# A nanobody against a bacterial DUF5069 protein

## The starting design

The starting design was a nanobody (VHH) set against a bacterial DUF5069 domain-containing protein. All structures and outcomes here were computed, and none rests on measured binding.

Target: MKNVGLRSPSEQVGGFVYFGRMVDQMRAHASGQLPPDYQANLGKGLDELCVNFLGVSYNLVVQYVSEGLSDEAILQSCFGMGHRPSEAEIYNLHVERIHA

Starting nanobody: QVQLQESGGGSVQAGGSLRLSCVASGSIFSDYEMDWYRQAPGKQRELVAGIDTDGRIHYGDFVKGRFTISRDNAKNTVYLQMDSLKPEDTAVYYCAAIYETPGGGFTLYWGHGTQVTVSS

The predicted pose of the binder on its target:
Amino acid sequence: MKNVGLRSPSEQVGGFVYFGRMVDQMRAHASGQLPPDYQANLGKGLDELCVNFLGVSYNLVVQYVSEGLSDEAILQSCFGMGHRPSEAEIYNLHVERIHA
Amino acid sequence: QVQLQESGGGSVQAGGSLRLSCVASGSIFSDYEMDWYRQAPGKQRELVAGIDTDGRIHYGDFVKGRFTISRDNAKNTVYLQMDSLKPEDTAVYYCAAIYETPGGGFTLYWGHGTQVTVSS
């Protein structure tokens, strides 16, 4: 089903793939606009891999979203709490997880 | 499943332009997001541009307005117009198709690639 304005999984925030899509899902969920089948998968699959690469929990990112932070501010906060992935790590996330 | 074939690569001098095409077959093209990626020798494959099923467009950070993605669903074709080419743009350019599954999963298909060489 066509989503309601969720970004492509390949679209980047600060060079990091998928993160923007994950945050869009969190924002749509918070506003009651995320379809039920997407809701069932929140925090799982690509979401889980994304936050694991950043070294943070899924719920920490949800908290940043609830605070109204911009995409880049959330990502920078994740780098501060966890770690900044290398270009190789970003590429491996993109290749492995988009295929899934 | 979808099969993808790129064309339009070649050699060009810096400051020149090229237009890449990617023709899809074997599936309903309008159901796929279409992306362009590139890979230079010794480097990781990186996003150049994507255009989704609604026609929404995104670009990699390095593009800075020099490249334009477009699609023609009637011709099952995605295009990449590359202007103001630099030697740093030398790479194999790959077409990719992304199909979103229910609940936000994705399946990705790759083309064979087309070489772009930019001489100084």
């Amino acid at each position: 089903m066509k989503n309601v304005g969720l970004r492509s999984p390949s679209e980047q925030v600060g060079g990091f793939v998928y993160f923007g899509r994950m945050v869009d899902q969190m924002r749509a969920h918070a506003s009651g606009q995320l379809p039920p089948d997407y809701q069932a998968n929140l925090g799982k699959g690509l979401d889980e891999l994304c936050v694991n690469f950043l070294g943070v929990s899924y719920n920490l990112v949800v908290q940043y979203v609830s605070e109204g932070l911009s995409d880049e501010a959330i990502l920078q906060s994740c780098f501060g709490m966890g770690h900044r992935p290398s270009e190789a790590e970003i590429y491996n996330l993109h290749v492995e997880r988009i295929h899934a | 499943q979808v099969q993808l074939q790129e064309s339009g690569g070649g050699s060009v001098q810096a400051g020149g332009s090229l237009r890449l095409s990617c023709v899809a077959s074997g599936s309903i093209f309008s159901d796929y997001e279409m992306d362009w990626y590139r890979q230079a020798p010794g480097k990781q494959r990186e996003l150049v541009a994507g255009i989704d099923t609604d026609g929404r467009i995104h670009y990699g950070d390095f593009v800075k307005g020099r490249f334009t993605i477009s699609r023609d669903n009637a011709k099952n074709t995605v295009y990449l117009q590359m202007d103001s080419l630099k030697p740093e743009d030398t790479a194999v350019y790959y077409c990719a198709a992304i199909y979103e599954t229910p609940g936000g999963g994705f399946t990705l298909y790759w083309g064979h690639g087309t070489q772009v060489t930019v001489s100084s």

Numbering runs sequentially along each chain and follows no antibody scheme. The nanobody's Glu33, Asp35 and His58 hydrogen-bonded to Ser10 in a target loop. In CDR3, Glu100 formed a salt bridge with the target's Arg21, and Phe106 packed against the target's Pro9, Arg21 and Leu46. The nanobody's Leu108 and Trp110 lay against the target's C-terminal end.

Every candidate was made by mutating the best nanobody so far, the parent, and was compared with it.

## Around the target's Ser10

With tyrosine in place of both His58 (CDR2) and Gly103 (CDR3), the complex was predicted to be far less stable. The histidine had bonded to the target's Ser10, and the glycine backbone to its Asp37 and Asn41. No reliable pose emerged, leaving either ring as a possible cause.

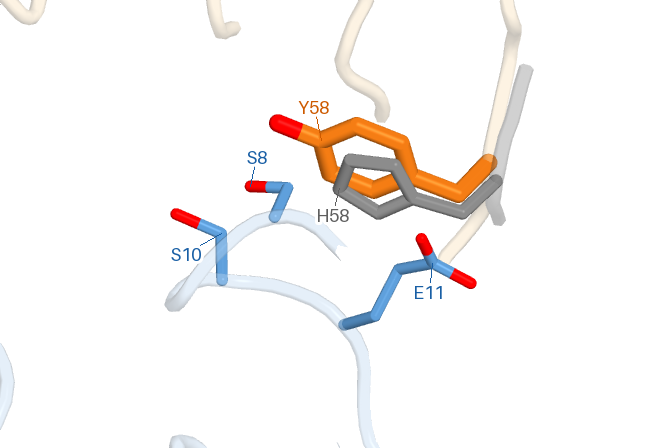
Tyrosine in place of His58 beside the target's Ser8, Ser10 and Glu11, with the old side chain gray, the new one orange and target residues blue. Dashes in these pictures mark polar contacts in a single prediction; a bond that most other predictions lack is treated as absent in the text.

The candidate with phenylalanine in place of Arg56 (CDR2), leucine in place of Ile98 and tyrosine in place of Glu100 (both CDR3) showed much poorer predicted binding. Arg56 and Ile98 had only grazed the target, whereas Glu100 had paired with its Arg21. Removing that charge was a plausible cause, though the pose was too uncertain to tell.

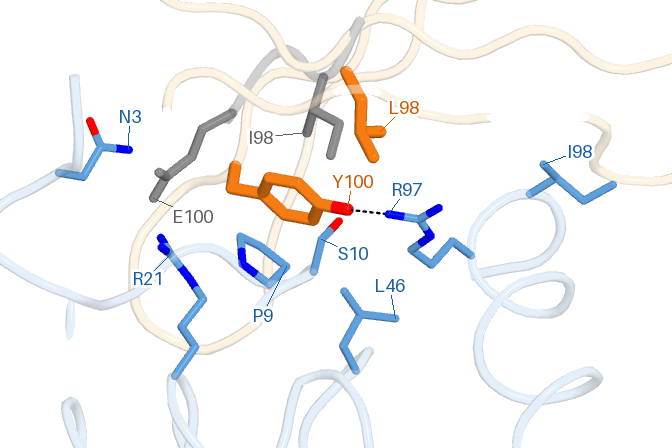
Tyrosine in place of Glu100 and leucine in place of Ile98, with target residues including Pro9, Arg21 and Ile98.

Histidine in place of Asp35 (CDR1), aspartate in place of Ile98 and serine in place of Leu108 read as a large loss in predicted affinity. Asp35 had bonded to the target's Ser10, and Leu108 had covered its Ile98 and His99. The mutations removed a carboxylate and made greasy positions polar, but no dependable pose showed which mattered.

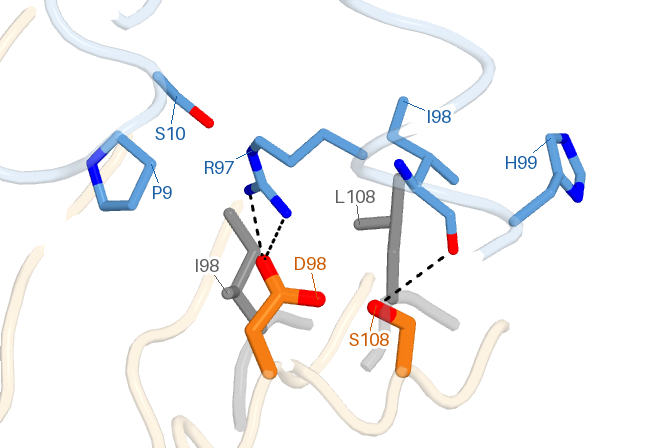
Serine in place of Leu108 and aspartate in place of Ile98, near the target's Pro9, Ile98 and His99.

For tryptophan in place of Asp35 and glutamate in place of Asp54 (CDR2), the computed binding outlook was strongly negative. Again the pose was unresolved. Asp54 had merely brushed the target's Lys2, so the likelier problem was a bulky ring where a small acid had met the target's Ser10.

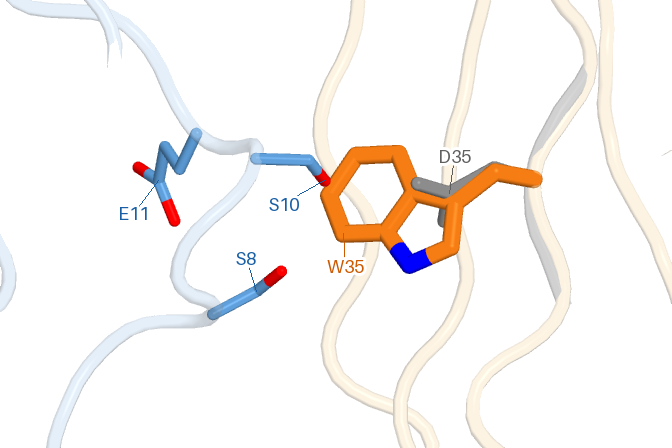
Tryptophan in place of Asp35, laid onto the parent's pose beside the target's Ser8, Ser10 and Glu11.

## CDR3 and the neighbouring loops

With tyrosine in place of Phe106 and proline in place of Leu108, modelled engagement with the target faded. The pose shifted: Tyr106 kept the target's Pro9 but left Arg21 and Leu46 to hydrogen-bond with Arg97. Pro108 held only the target's Ile98, and the nanobody's Gly103 lost its backbone bonds. The added hydroxyl may have suited the Leu46 patch poorly, or proline may have distorted the loop.

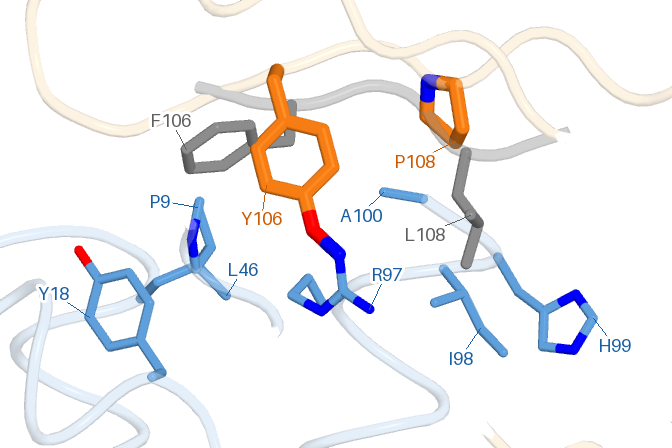
Tyrosine in place of Phe106 and proline in place of Leu108, with target residues including Pro9, Leu46, Arg97 and Ile98.

Given leucine in place of Pro102 (CDR3) and phenylalanine in place of Leu108, the complex was expected to be about as stable as before. Leu102 packed against the target's Asp37, which proline had only skimmed, while Gly103 lost its bond to that residue. Phe108 kept the target's Ile98 but not His99. Gains and losses may have cancelled.

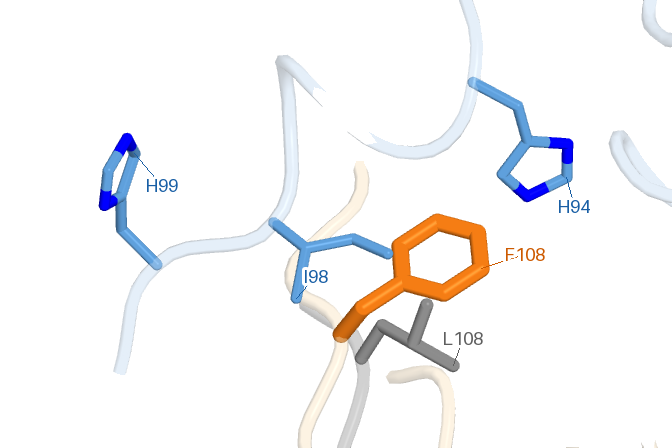
Phenylalanine in place of Leu108, near the target's His94, Ile98 and His99.

The candidate with glutamate in place of Asp35 and asparagine in place of Pro102 showed essentially unchanged predicted binding. The longer acid still bonded to the target's Ser10, although the nanobody's Glu33 and His58 no longer did. Asn102 remained peripheral. Unlike the rings tried at position 35, glutamate preserved the carboxylate, which probably explained the tolerance.

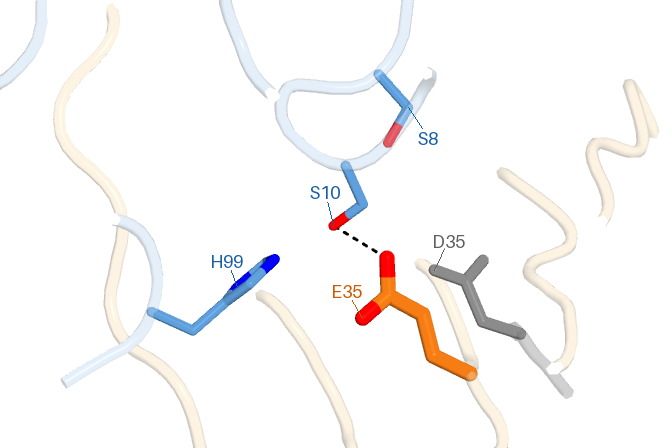
Glutamate in place of Asp35, with the target's Ser8, Ser10 and His99.

Tyrosine in place of His58, isoleucine in place of Pro102 and glutamine in place of Gly103 amounted to a probable loss in modelled affinity. Tyr58 bonded to the target's Ser8 instead of Ser10. Ile102 packed against the target's Asp37, and the Gln103 backbone held Asn41 but released Asp37. Positions 58 and 103 had again changed together, so their effects could not be separated.

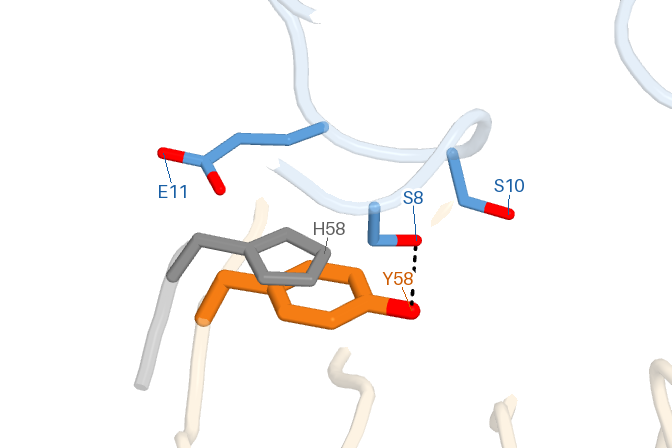
Tyrosine in place of His58, with the target's Ser8, Ser10 and Glu11.

For aspartate in place of Glu33 (CDR1) and valine in place of Thr107 (CDR3), the computed outlook was neutral. The shorter acid gave up glutamate's hydrogen bonds to the target's Ser8 and Ser10, suggesting that they contributed little. Thr107 had grazed the target's Ile98, and valine made no lasting contact.

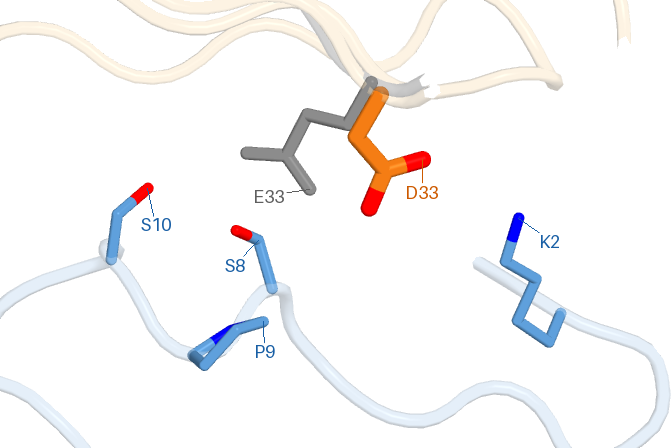
Aspartate in place of Glu33, near the target's Ser8, Pro9 and Ser10.

With glutamate in place of Asp31 (CDR1) and tryptophan in place of Leu108, predicted engagement intensified, and this candidate became the parent. Neither acid at position 31 held a steady contact. Trp108 exchanged leucine's contacts with the target's Ile98 and His99 for packing against Pro9 and His94. Its broad ring, bridging separate stretches of the target, was the likelier source of the gain, though it was not tested alone.

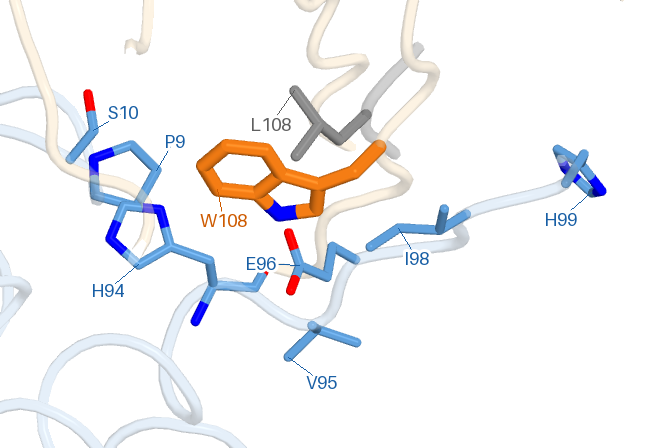
Tryptophan in place of Leu108, among target residues including Pro9, His94, Ile98 and His99.

## Around the target's Arg21 and N-terminus

With tyrosine in place of Glu33 and glycine in place of Arg56, the complex was predicted to be about as stable as the parent's. Tyr33 traded hydrogen bonds to the target's Ser8 and Ser10 for packing against Ser8 and Pro9 and a bond to Arg21. Gly56 gave up a faint contact, and Gly103 lost its bond to the target's Asp37. The new contacts apparently only offset the old.

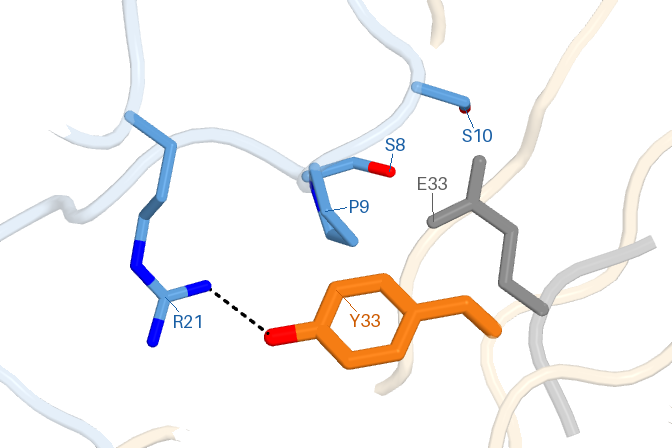
Tyrosine in place of Glu33, with the target's Ser8, Pro9, Ser10 and Arg21.

The candidate with leucine in place of Glu100 and arginine in place of Gly103 showed poorer predicted binding. Leucine could form neither the salt bridge to the target's Arg21 nor the hydrogen bond to its Tyr38. The Arg103 backbone kept the target's Asn41 but lost Asp37. Losing the charge pair or glycine's flexibility could each have been responsible.

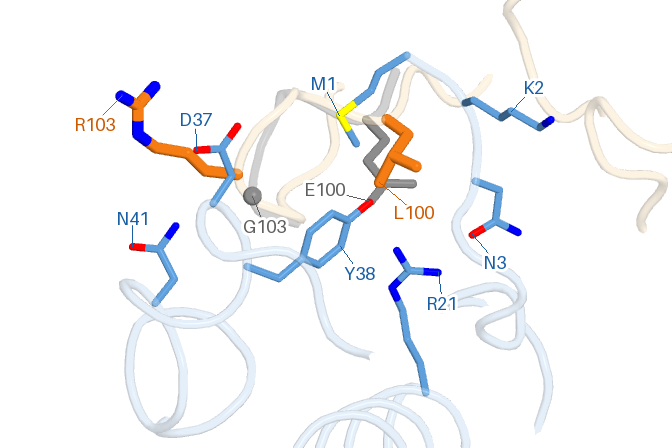
Leucine in place of Glu100 and arginine in place of Gly103, with target residues including Arg21, Asp37, Tyr38 and Asn41.

Isoleucine in place of His58 and tyrosine in place of Phe106 came out as a steep drop in computed affinity, with no trustworthy pose. Isoleucine could not reproduce histidine's bond to the target's Ser10, and tyrosine brought a hydroxyl to a ring that had rested against its Pro9 and Leu46. Either may have hurt.

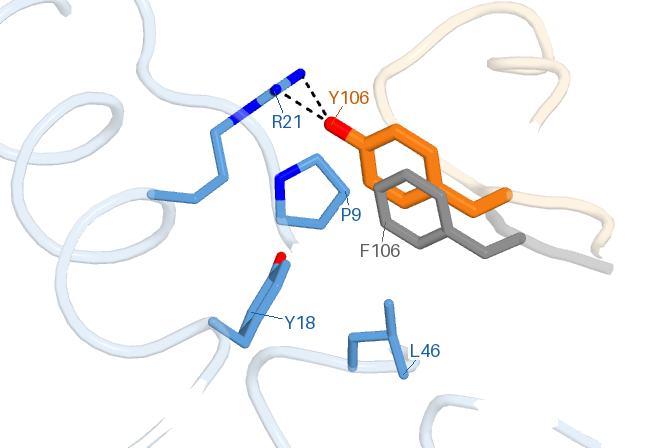
Tyrosine in place of Phe106, near the target's Pro9, Tyr18, Arg21 and Leu46.

For asparagine in place of Asp52 (CDR2), aspartate in place of Glu100 and leucine in place of Thr101 (CDR3), the predicted outlook was negative. Asp100 kept the salt bridge to the target's Arg21 but lost the bond to Tyr38. Positions 52 and 101, previously without steady contacts, now touched the target lightly. With packing also gained elsewhere, the contacts did not clearly explain the decline.

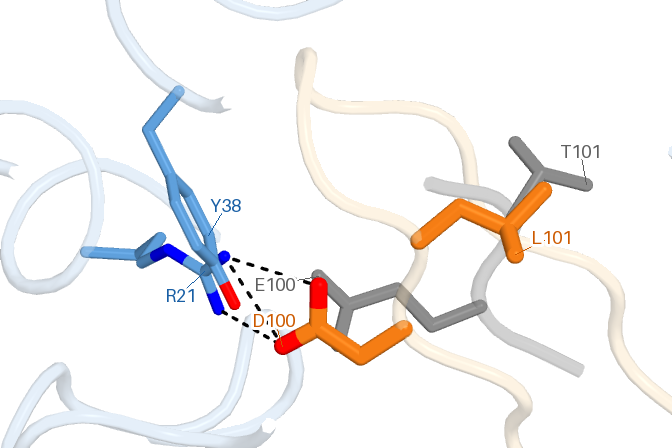
Aspartate in place of Glu100 and leucine in place of Thr101, with the target's Arg21 and Tyr38.

With tyrosine in place of Glu33, aspartate in place of Glu100 and glycine in place of Pro102, modelled engagement grew stronger, making this the new parent. Tyr33 again packed against the target's Ser8 and Pro9 and bonded to Arg21, while Asp100 kept the salt bridge. The pose shifted, letting the nanobody's Asp52 bond to the target's Asn3 and its Tyr99 to the target's Met1 backbone. Gly102 itself made only light contacts. Its flexibility may have let CDR3 resettle, but no candidate isolated that effect.

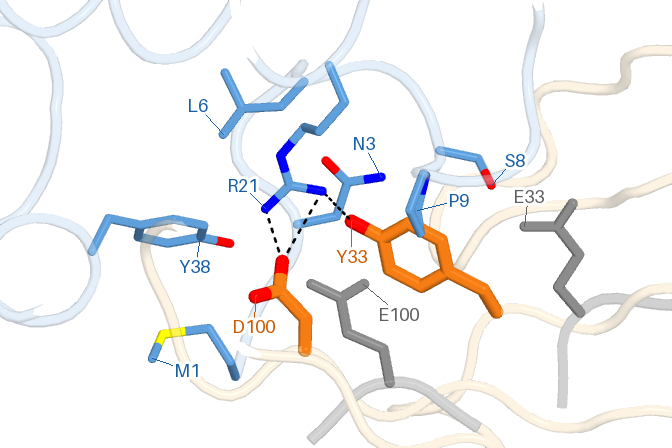
Tyrosine in place of Glu33 and aspartate in place of Glu100, with target residues including Ser8, Pro9, Arg21 and Tyr38.

Once the nanobody acquired asparagine in place of Asp52 and leucine in place of Thr101, the complex was predicted to be more stable, and both mutations were kept. Asn52 packed against the target's Ser8 instead of bonding to Asn3, while Leu101 stayed as peripheral as threonine had been. The nanobody's Tyr37 and Trp110 gained packing against the target's Ile98, and Gly103 bonded to its Arg21, although Trp108 left its Pro9 and Leu46. The same pair had been part of a predicted loss earlier, so its value seemed to depend on Tyr33, Gly102 or the shifted pose.

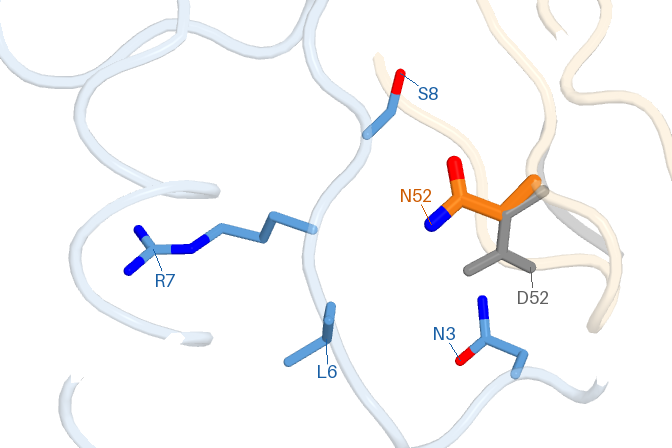
Asparagine in place of Asp52, beside the target's Asn3, Leu6, Arg7 and Ser8.

## The resulting complex

That last candidate was the best overall, with a confidently modelled interface and far better predicted binding than the start. It carried Glu31, Tyr33, Asn52, Asp100, Leu101, Gly102 and Trp108.

Final nanobody: QVQLQESGGGSVQAGGSLRLSCVASGSIFSEYYMDWYRQAPGKQRELVAGINTDGRIHYGDFVKGRFTISRDNAKNTVYLQMDSLKPEDTAVYYCAAIYDLGGGGFTWYWGHGTQVTVSS

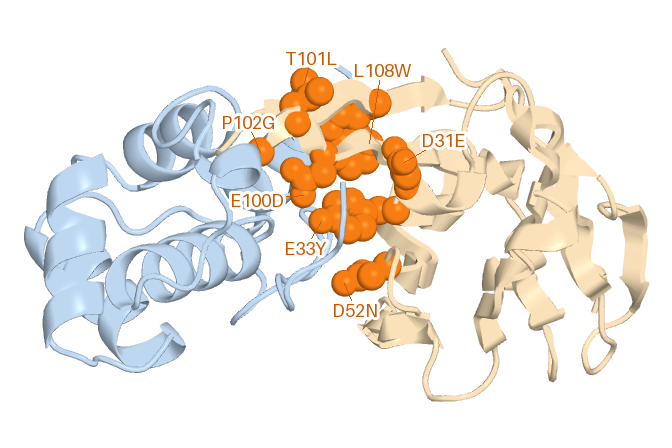
The whole final complex, with the target pale blue, the nanobody pale orange and side chains that differ from the start as orange spheres.

## What the target wants from a binder

Around the target's Arg21, the predictions favored an acid at nanobody position 100 and phenylalanine at 106, packed against the target's Pro9, Tyr18, Arg21 and Leu46. Tyr33 added packing and a hydrogen bond there, but featured in a gain only alongside Asp100 and Gly102. At the target's Ser10, they favored an acid at position 35 and histidine at 58, with Asn52 against nearby Ser8 in the final setting.

They also favored a glycine-rich CDR3 tip, where the backbone of Gly103 and Gly104 bonded to target residues including Gln25, Tyr38, Asn41 and Asp47. The target's helical Ile98 suited aromatic cover from the nanobody's Tyr37, Trp108 and Trp110.

The changes to avoid, on these predictions, were rings at position 35, replacement of His58 or Gly103, loss of the charge at 100, tyrosine at 106, and serine or proline at 108. Each was tried only with other mutations, so these cautions remain inferences.